User: The target is Autophagy-related protein 101 from Mollusca: MNARSQVIQLTVEGRQIEEVVLGLFHTILLNRTTGKHNYTKDRNFTIGSLAVQDIDCDFLDFTYVKIVSKELDAYLKKEVSQFRDMLRHSEGQQSGQIMLEFYRKQRNRWLFQGDVFPWEVWSLKLDIINLSTENERSEFKEKLSHQVMDKVFYILDVINRHEYVPSTPPKEDEELVYDTSFTDIQPYLFRVS

The starting design is a 63-residue minibinder: MDDDDDDDGTALLIVKRRKSDGNELLIVQVFDDDDDDDDDDTVIEVYERRGGELELIETRVIR

Here is the predicted structure of the unmutated complex.
Amino acid sequence: MNARSQVIQLTVEGRQIEEVVLGLFHTILLNRTTGKHNYTKDRNFTIGSLAVQDIDCDFLDFTYVKIVSKELDAYLKKEVSQFRDMLRHSEGQQSGQIMLEFYRKQRNRWLFQGDVFPWEVWSLKLDIINLSTENERSEFKEKLSHQVMDKVFYILDVINRHEYVPSTPPKEDEELVYDTSFTDIQPYLFRVS
Amino acid sequence: MDDDDDDDGTALLIVKRRKSDGNELLIVQVFDDDDDDDDDDTVIEVYERRGGELELIETRVIR
């Protein structure tokens, strides 16, 4: 089955790159992450609590909710900061793309290199705008905040259609679908690129 | 949430946006239960906050 692929395109100022990307990625991850699964028998399990935190943006009129996890924070900040730096430091480059991809693995196929199977891909395409006056920046901040909220609606509409999401596997196959390496959370396997 | 009887829906703030008039828009996702209804829809609620008071202005159902 081909991965379901979604593209979100926005024009942003350089100072808004991280907050836009993190806000949208956490919105996506809130719907693809649970607390830890605690199995008692083969298909019987309980789910631990998922801790969340409000994040007030500095460069948007926007508050988003993030998942509380040191490991996730470190990973996302690293990937998103590298993307921001690439866009801001590249002379002549006024656009870029960062992706959040969910995948699954298949047992006994690692020798064929193709044991990773994407099932959902979110591509954020950002164009960079430079504004010269504070009035322009203020007007753009409000416009972009509205547009980001529209993209959140789009994400929620798409992400909650569950027919293509991998079925919950038995305990011995848990690591083929979920990333079990986190301390307090259990997202589907994902990567940023 | 550990038990499906505990929640007909667990409401989570997803985002809020401050509007130019000082009011706020909030998007809340209600995570629907799997067990009490044959309808597995997700409900999105939109609230407007005016001077500390919340008003539900839109409900959207996603199938």

Where do they meet?

Reply: The binder's first strand pairs with the target strand around T63 and V65. Its sheet also covers a target helix bearing M149, F153, L156 and N160, and reaches L30 and N31 on another helix. Nothing here is measured: all structures and effects on binding are computed predictions.

User: Before I order the binder change I44F, does it hurt binding?

Reply: Yes, predicted binding suffers. On the third strand, I44 rests against target L156. Phenylalanine adds contact with target N160, but binder Q29 loses its hydrogen bonds to target N31 and N160, and binder I14 its backbone bond to target V65. The ring may crowd its neighbours.

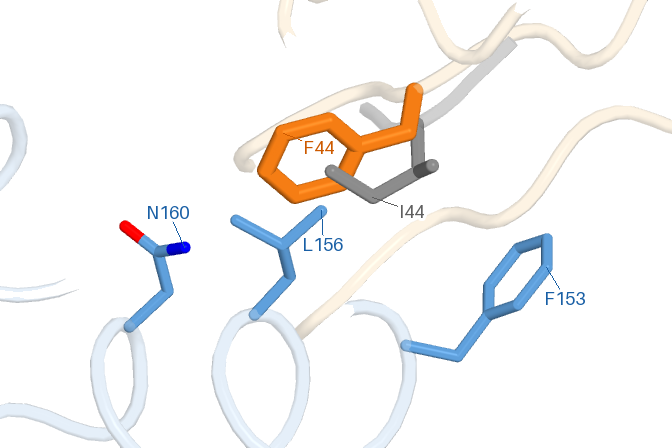
I44F near target F153, L156 and N160, with the old side chain gray, the new one orange and target residues blue. Here and below, any dashes link polar atoms that lie close in one sampled model; a bond that most other predictions lack is treated as absent in the text.

User: Assess whether S20L damages binding.

Reply: It does; predicted binding falls sharply. The loop serine hydrogen-bonds to target E142, which leucine's side chain cannot do. The variant has no reliable pose, though, so the cause stays uncertain.

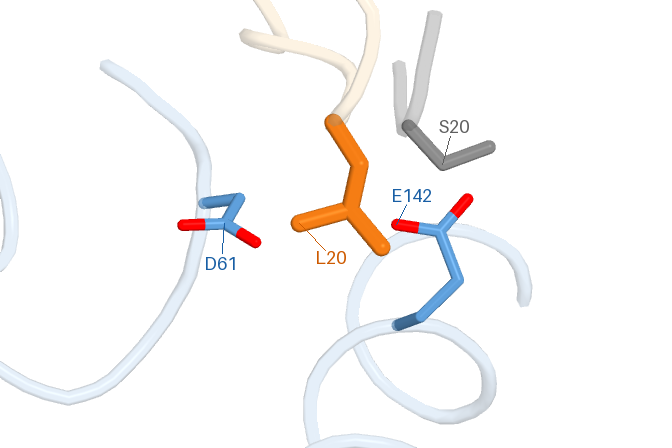
S20L near target D61 and E142.

User: Does R60K reduce the binder's hold?

Reply: No, the modelled hold becomes firmer. On the fourth strand, lysine keeps arginine's contact with target F153 and adds a salt bridge to target D157, while binder I44 also reaches that phenylalanine. The new charge pair probably outweighs the nearby positive charge of target R161. This becomes the best design so far.

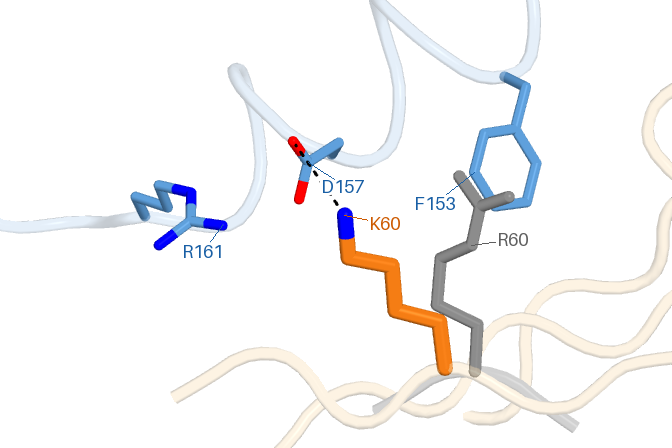
R60K near target F153, D157 and R161.

User: Tell me plainly whether I27Y+Q29R helps or harms.

Reply: It harms predicted binding badly. On the second strand, I27 lies against target M149 and F153, and Q29 bonds to target N31 and N160. Both replacements are larger and may not fit, but no dependable pose emerges, and their effects cannot be separated.

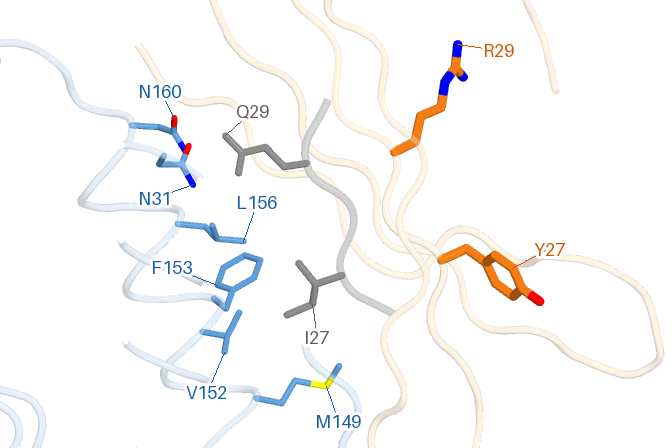
I27Y+Q29R laid onto the earlier pose, near target N31, M149, F153 and N160.

User: Would ordering I27K+I44L cost me binding?

Reply: Yes, a great deal, the model predicts, and it cannot place the binder with confidence. Lysine puts a charge where I27 meets nonpolar target M149 and F153, while leucine reshapes the contact with target F153 and L156. Burying a charge is the likelier problem, though that is an inference.

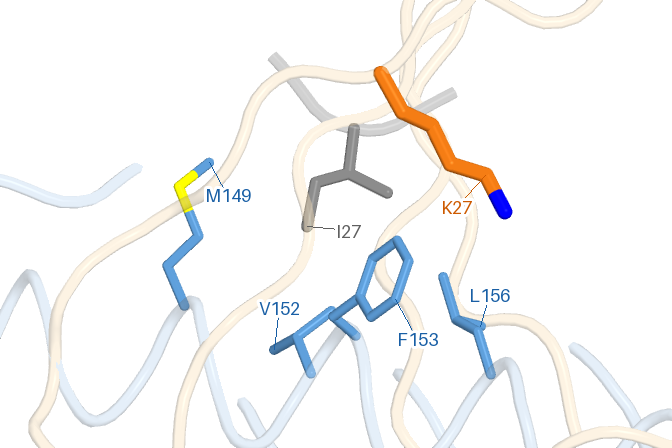
I27K laid onto the earlier pose, near target M149, F153 and L156.

User: Assess whether R17I+S20N does damage.

Reply: It does; computed binding weakens. On the first strand, isoleucine keeps arginine's contacts with target S145, H146 and M149 and adds target F62. Asparagine preserves the loop's hydrogen bond to target E142. These contacts do not explain the decline.

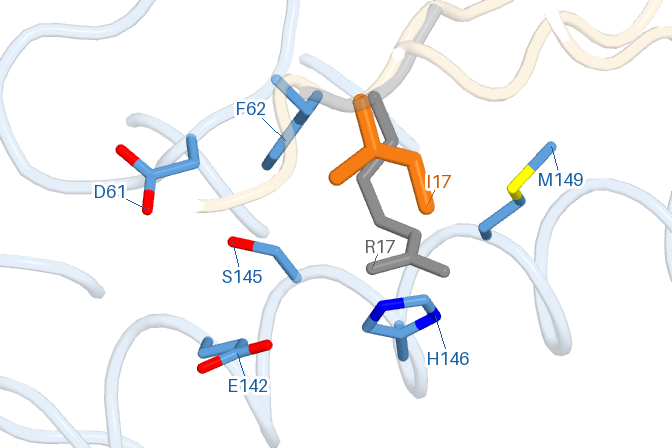
R17I near target F62, S145, H146 and M149.

User: Does R18A+K60H loosen the hold?

Reply: Yes, the predicted hold is greatly reduced, with no trustworthy pose. R18 makes a backbone hydrogen bond to target D61, and K60 a salt bridge to target D157. Alanine removes most of one side chain, and histidine, usually neutral, is a poor substitute for the other's charge. Either could matter.

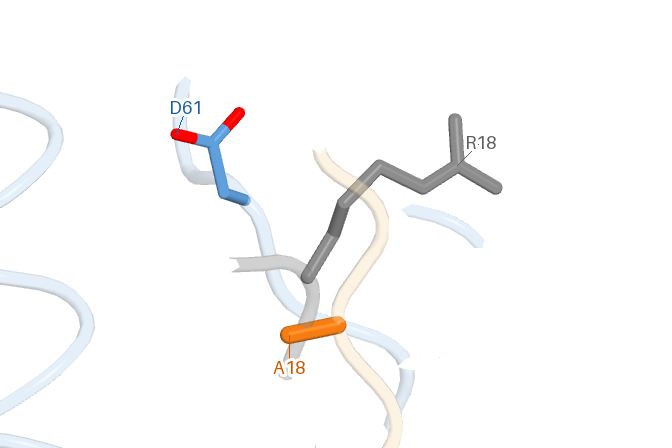
R18A laid onto the earlier pose, near target D61.

User: Plainly, does R18S help or harm?

Reply: It harms, and the predicted loss is large. Serine hardly reaches target D61, and the backbone bond disappears. Since serine has the same backbone groups, arginine's long, positive side chain may be what holds this end of the first strand beside the acidic target loop.

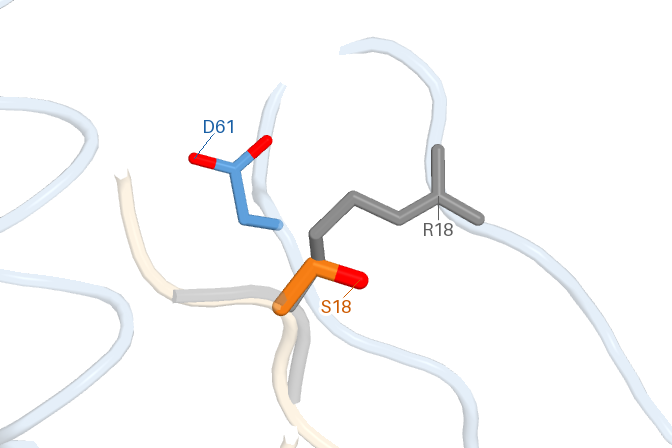
R18S near target D61.

User: Before V15I+I27K goes on the order sheet, does it hurt?

Reply: Yes, predicted binding suffers severely, and the pose is unresolved. On the first strand, V15 nestles among target F62, M149 and V152, where isoleucine adds bulk. Lysine again brings charge to target M149 and F153. Both variants containing I27K fare badly, which casts suspicion on it without isolating it.

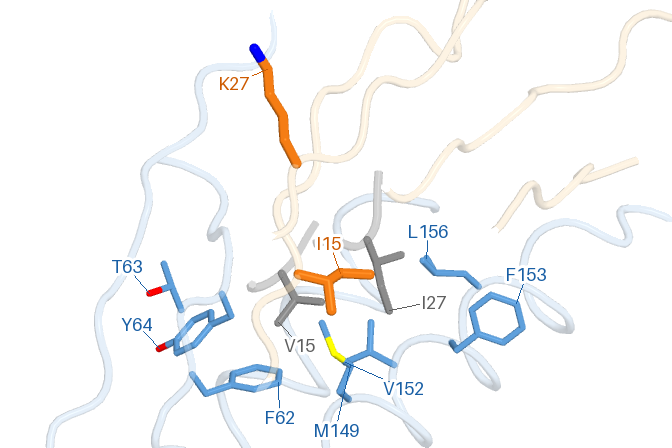
V15I+I27K laid onto the earlier pose, near target F62, M149, V152 and F153.

User: Assess whether L13F+F31W damages binding.

Reply: It doesn't; modelled binding is about the same. On the first strand, L13 only grazes the target, whereas phenylalanine lies against target D54, T63 and V65. Position 31, on the second strand, just brushes target N31 with either ring. The added contact brings no clear benefit, and the changes are not kept.

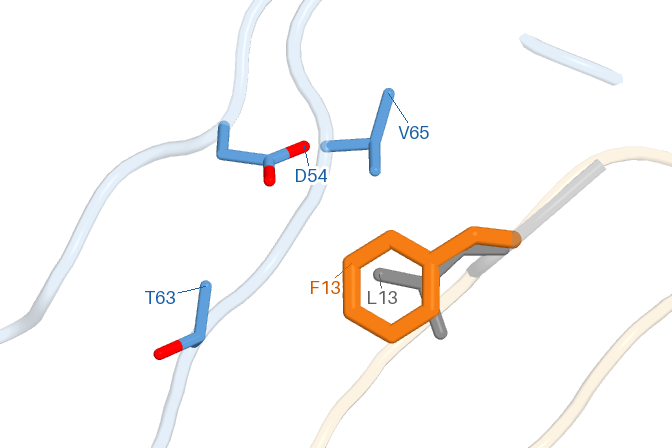
L13F near target D54, T63 and V65.

User: Does I27V reduce the hold?

Reply: Yes, the predicted hold drops steeply. Valine still touches target M149 and F153, but binder L25 loses the methionine, and binder I44 and K60 lose the phenylalanine. Isoleucine's extra carbon seems to help the surrounding sheet seat against the helix.

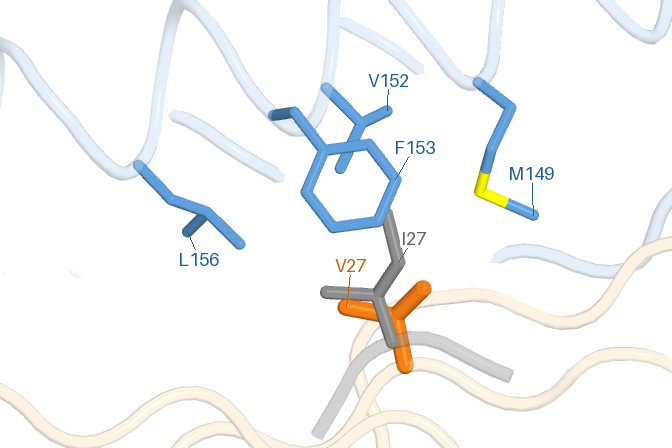
I27V near target M149, V152, F153 and L156.

User: Tell me whether I14M+S20P helps or harms.

Reply: It helps, by prediction. On the first strand, methionine keeps the contact with target L156 and the backbone bond to target V65, and also reaches target L30. Proline rests against target E142 in place of serine's hydrogen bond, so that bond is dispensable here. Binder R17 gains a hydrogen bond to target H146. Fuller packing or a stiffer loop could be responsible, and both changes enter the best design so far.

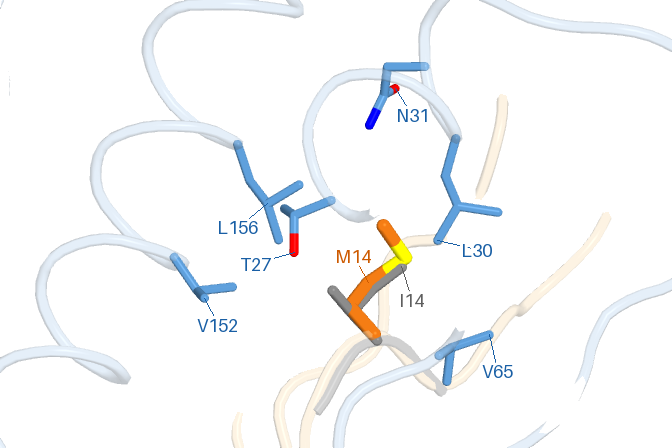
I14M near target L30, V65 and L156.

User: If I order Q29T+I62L, does binding suffer?

Reply: Yes, heavily, in the prediction. Threonine loses both of Q29's hydrogen bonds, to target N31 and N160, and only skims target L156. On the fourth strand, leucine keeps I62's contacts with target D157 and N160 but loses target R161. The missing bonds are a plausible cause, though neither change is tested alone.

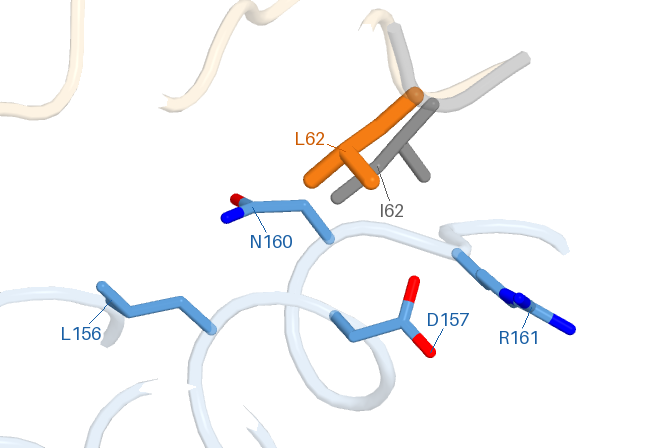
I62L near target D157, N160 and R161.

User: Assess whether V15M+Q29N is damaging.

Reply: It is; computed binding is much weaker. Methionine keeps valine's contacts and adds target V148. Asparagine, an amide one carbon shorter than glutamine, loses the bonds to target N31 and N160. As with threonine, reach may be lacking, although methionine's bulk could also contribute.

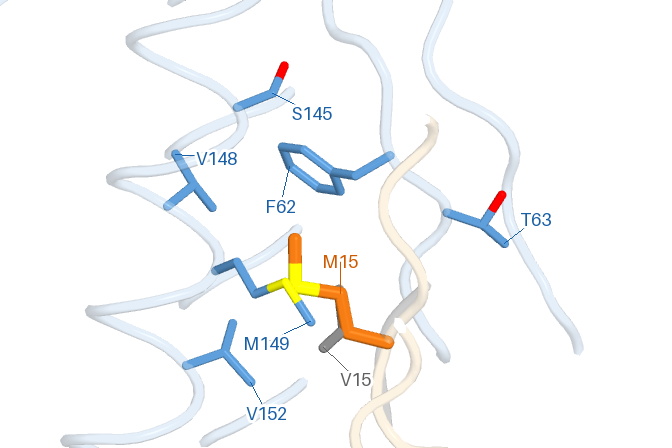
V15M near target F62, V148, M149 and V152.

User: Does R17E+E58R weaken the hold?

Reply: No, the predicted hold becomes firmer. Despite its reversed charge, glutamate keeps arginine's contacts with target S145, H146 and M149, including the histidine hydrogen bond. On the fourth strand, E58 scarcely meets target F153, while arginine lies against it, as suits a flat cation beside an aromatic ring. That may explain the gain, but the credit belongs to the pair, which joins the best design so far.

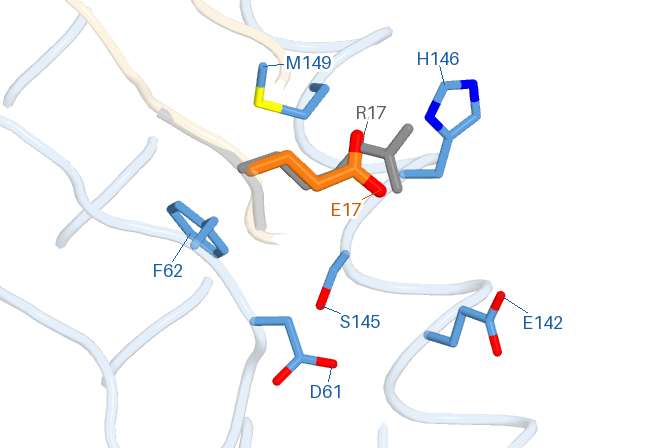
R17E near target S145, H146 and M149.

User: Plainly, does M14K+K16Q help or harm?

Reply: It harms predicted binding greatly. Lysine gives up methionine's packing against target L30 and L156, probably because a charge is unwelcome on that greasy patch. Further along the first strand, glutamine keeps the backbone bond to target T63 but loses K16's packing there. Either loss may contribute.

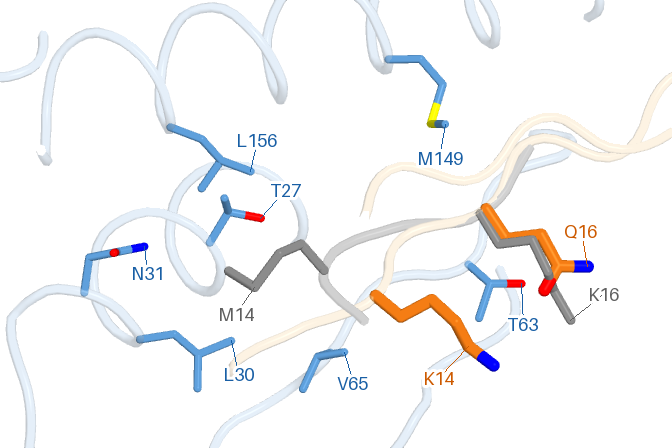
M14K+K16Q near target L30, T63, V65 and L156.

User: Which design is best overall?

Reply: The one carrying I14M+R17E+S20P+E58R+R60K, with a confidently modelled interface and far better predicted binding than the start: MDDDDDDDGTALLMVKERKPDGNELLIVQVFDDDDDDDDDDTVIEVYERRGGELELIRTKVIR

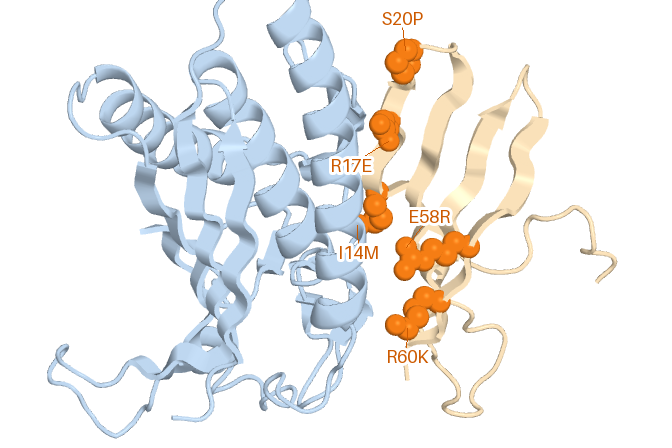
The final complex, with the target pale blue, the binder pale orange and side chains that differ from the start as orange spheres.

User: What does this target want from a binder?

Reply: The predictions favor a closely fitted nonpolar centre: binder M14 against target L30 and L156, V15 against target F62, M149 and V152, and I27 and I44 around target F153.

Around it, they favor long polar side chains. Binder Q29 bridges target N31 and N160, K60 pairs with target D157, and R58 lies against target F153. Binder K16 and R18 pair their backbones with target T63 and D61, and in the final model R18 also bonds to target C57, L60 and T63. Binder E17 and P20 suit target H146 and E142, though each arrives with another change.

They disfavor shrinking binder I27 or R18, phenylalanine at 44 and leucine at 20. Paired changes also suggest avoiding lysine at 14 or 27 and shorter side chains at 29. Extra contacts alone do not ensure better predicted binding.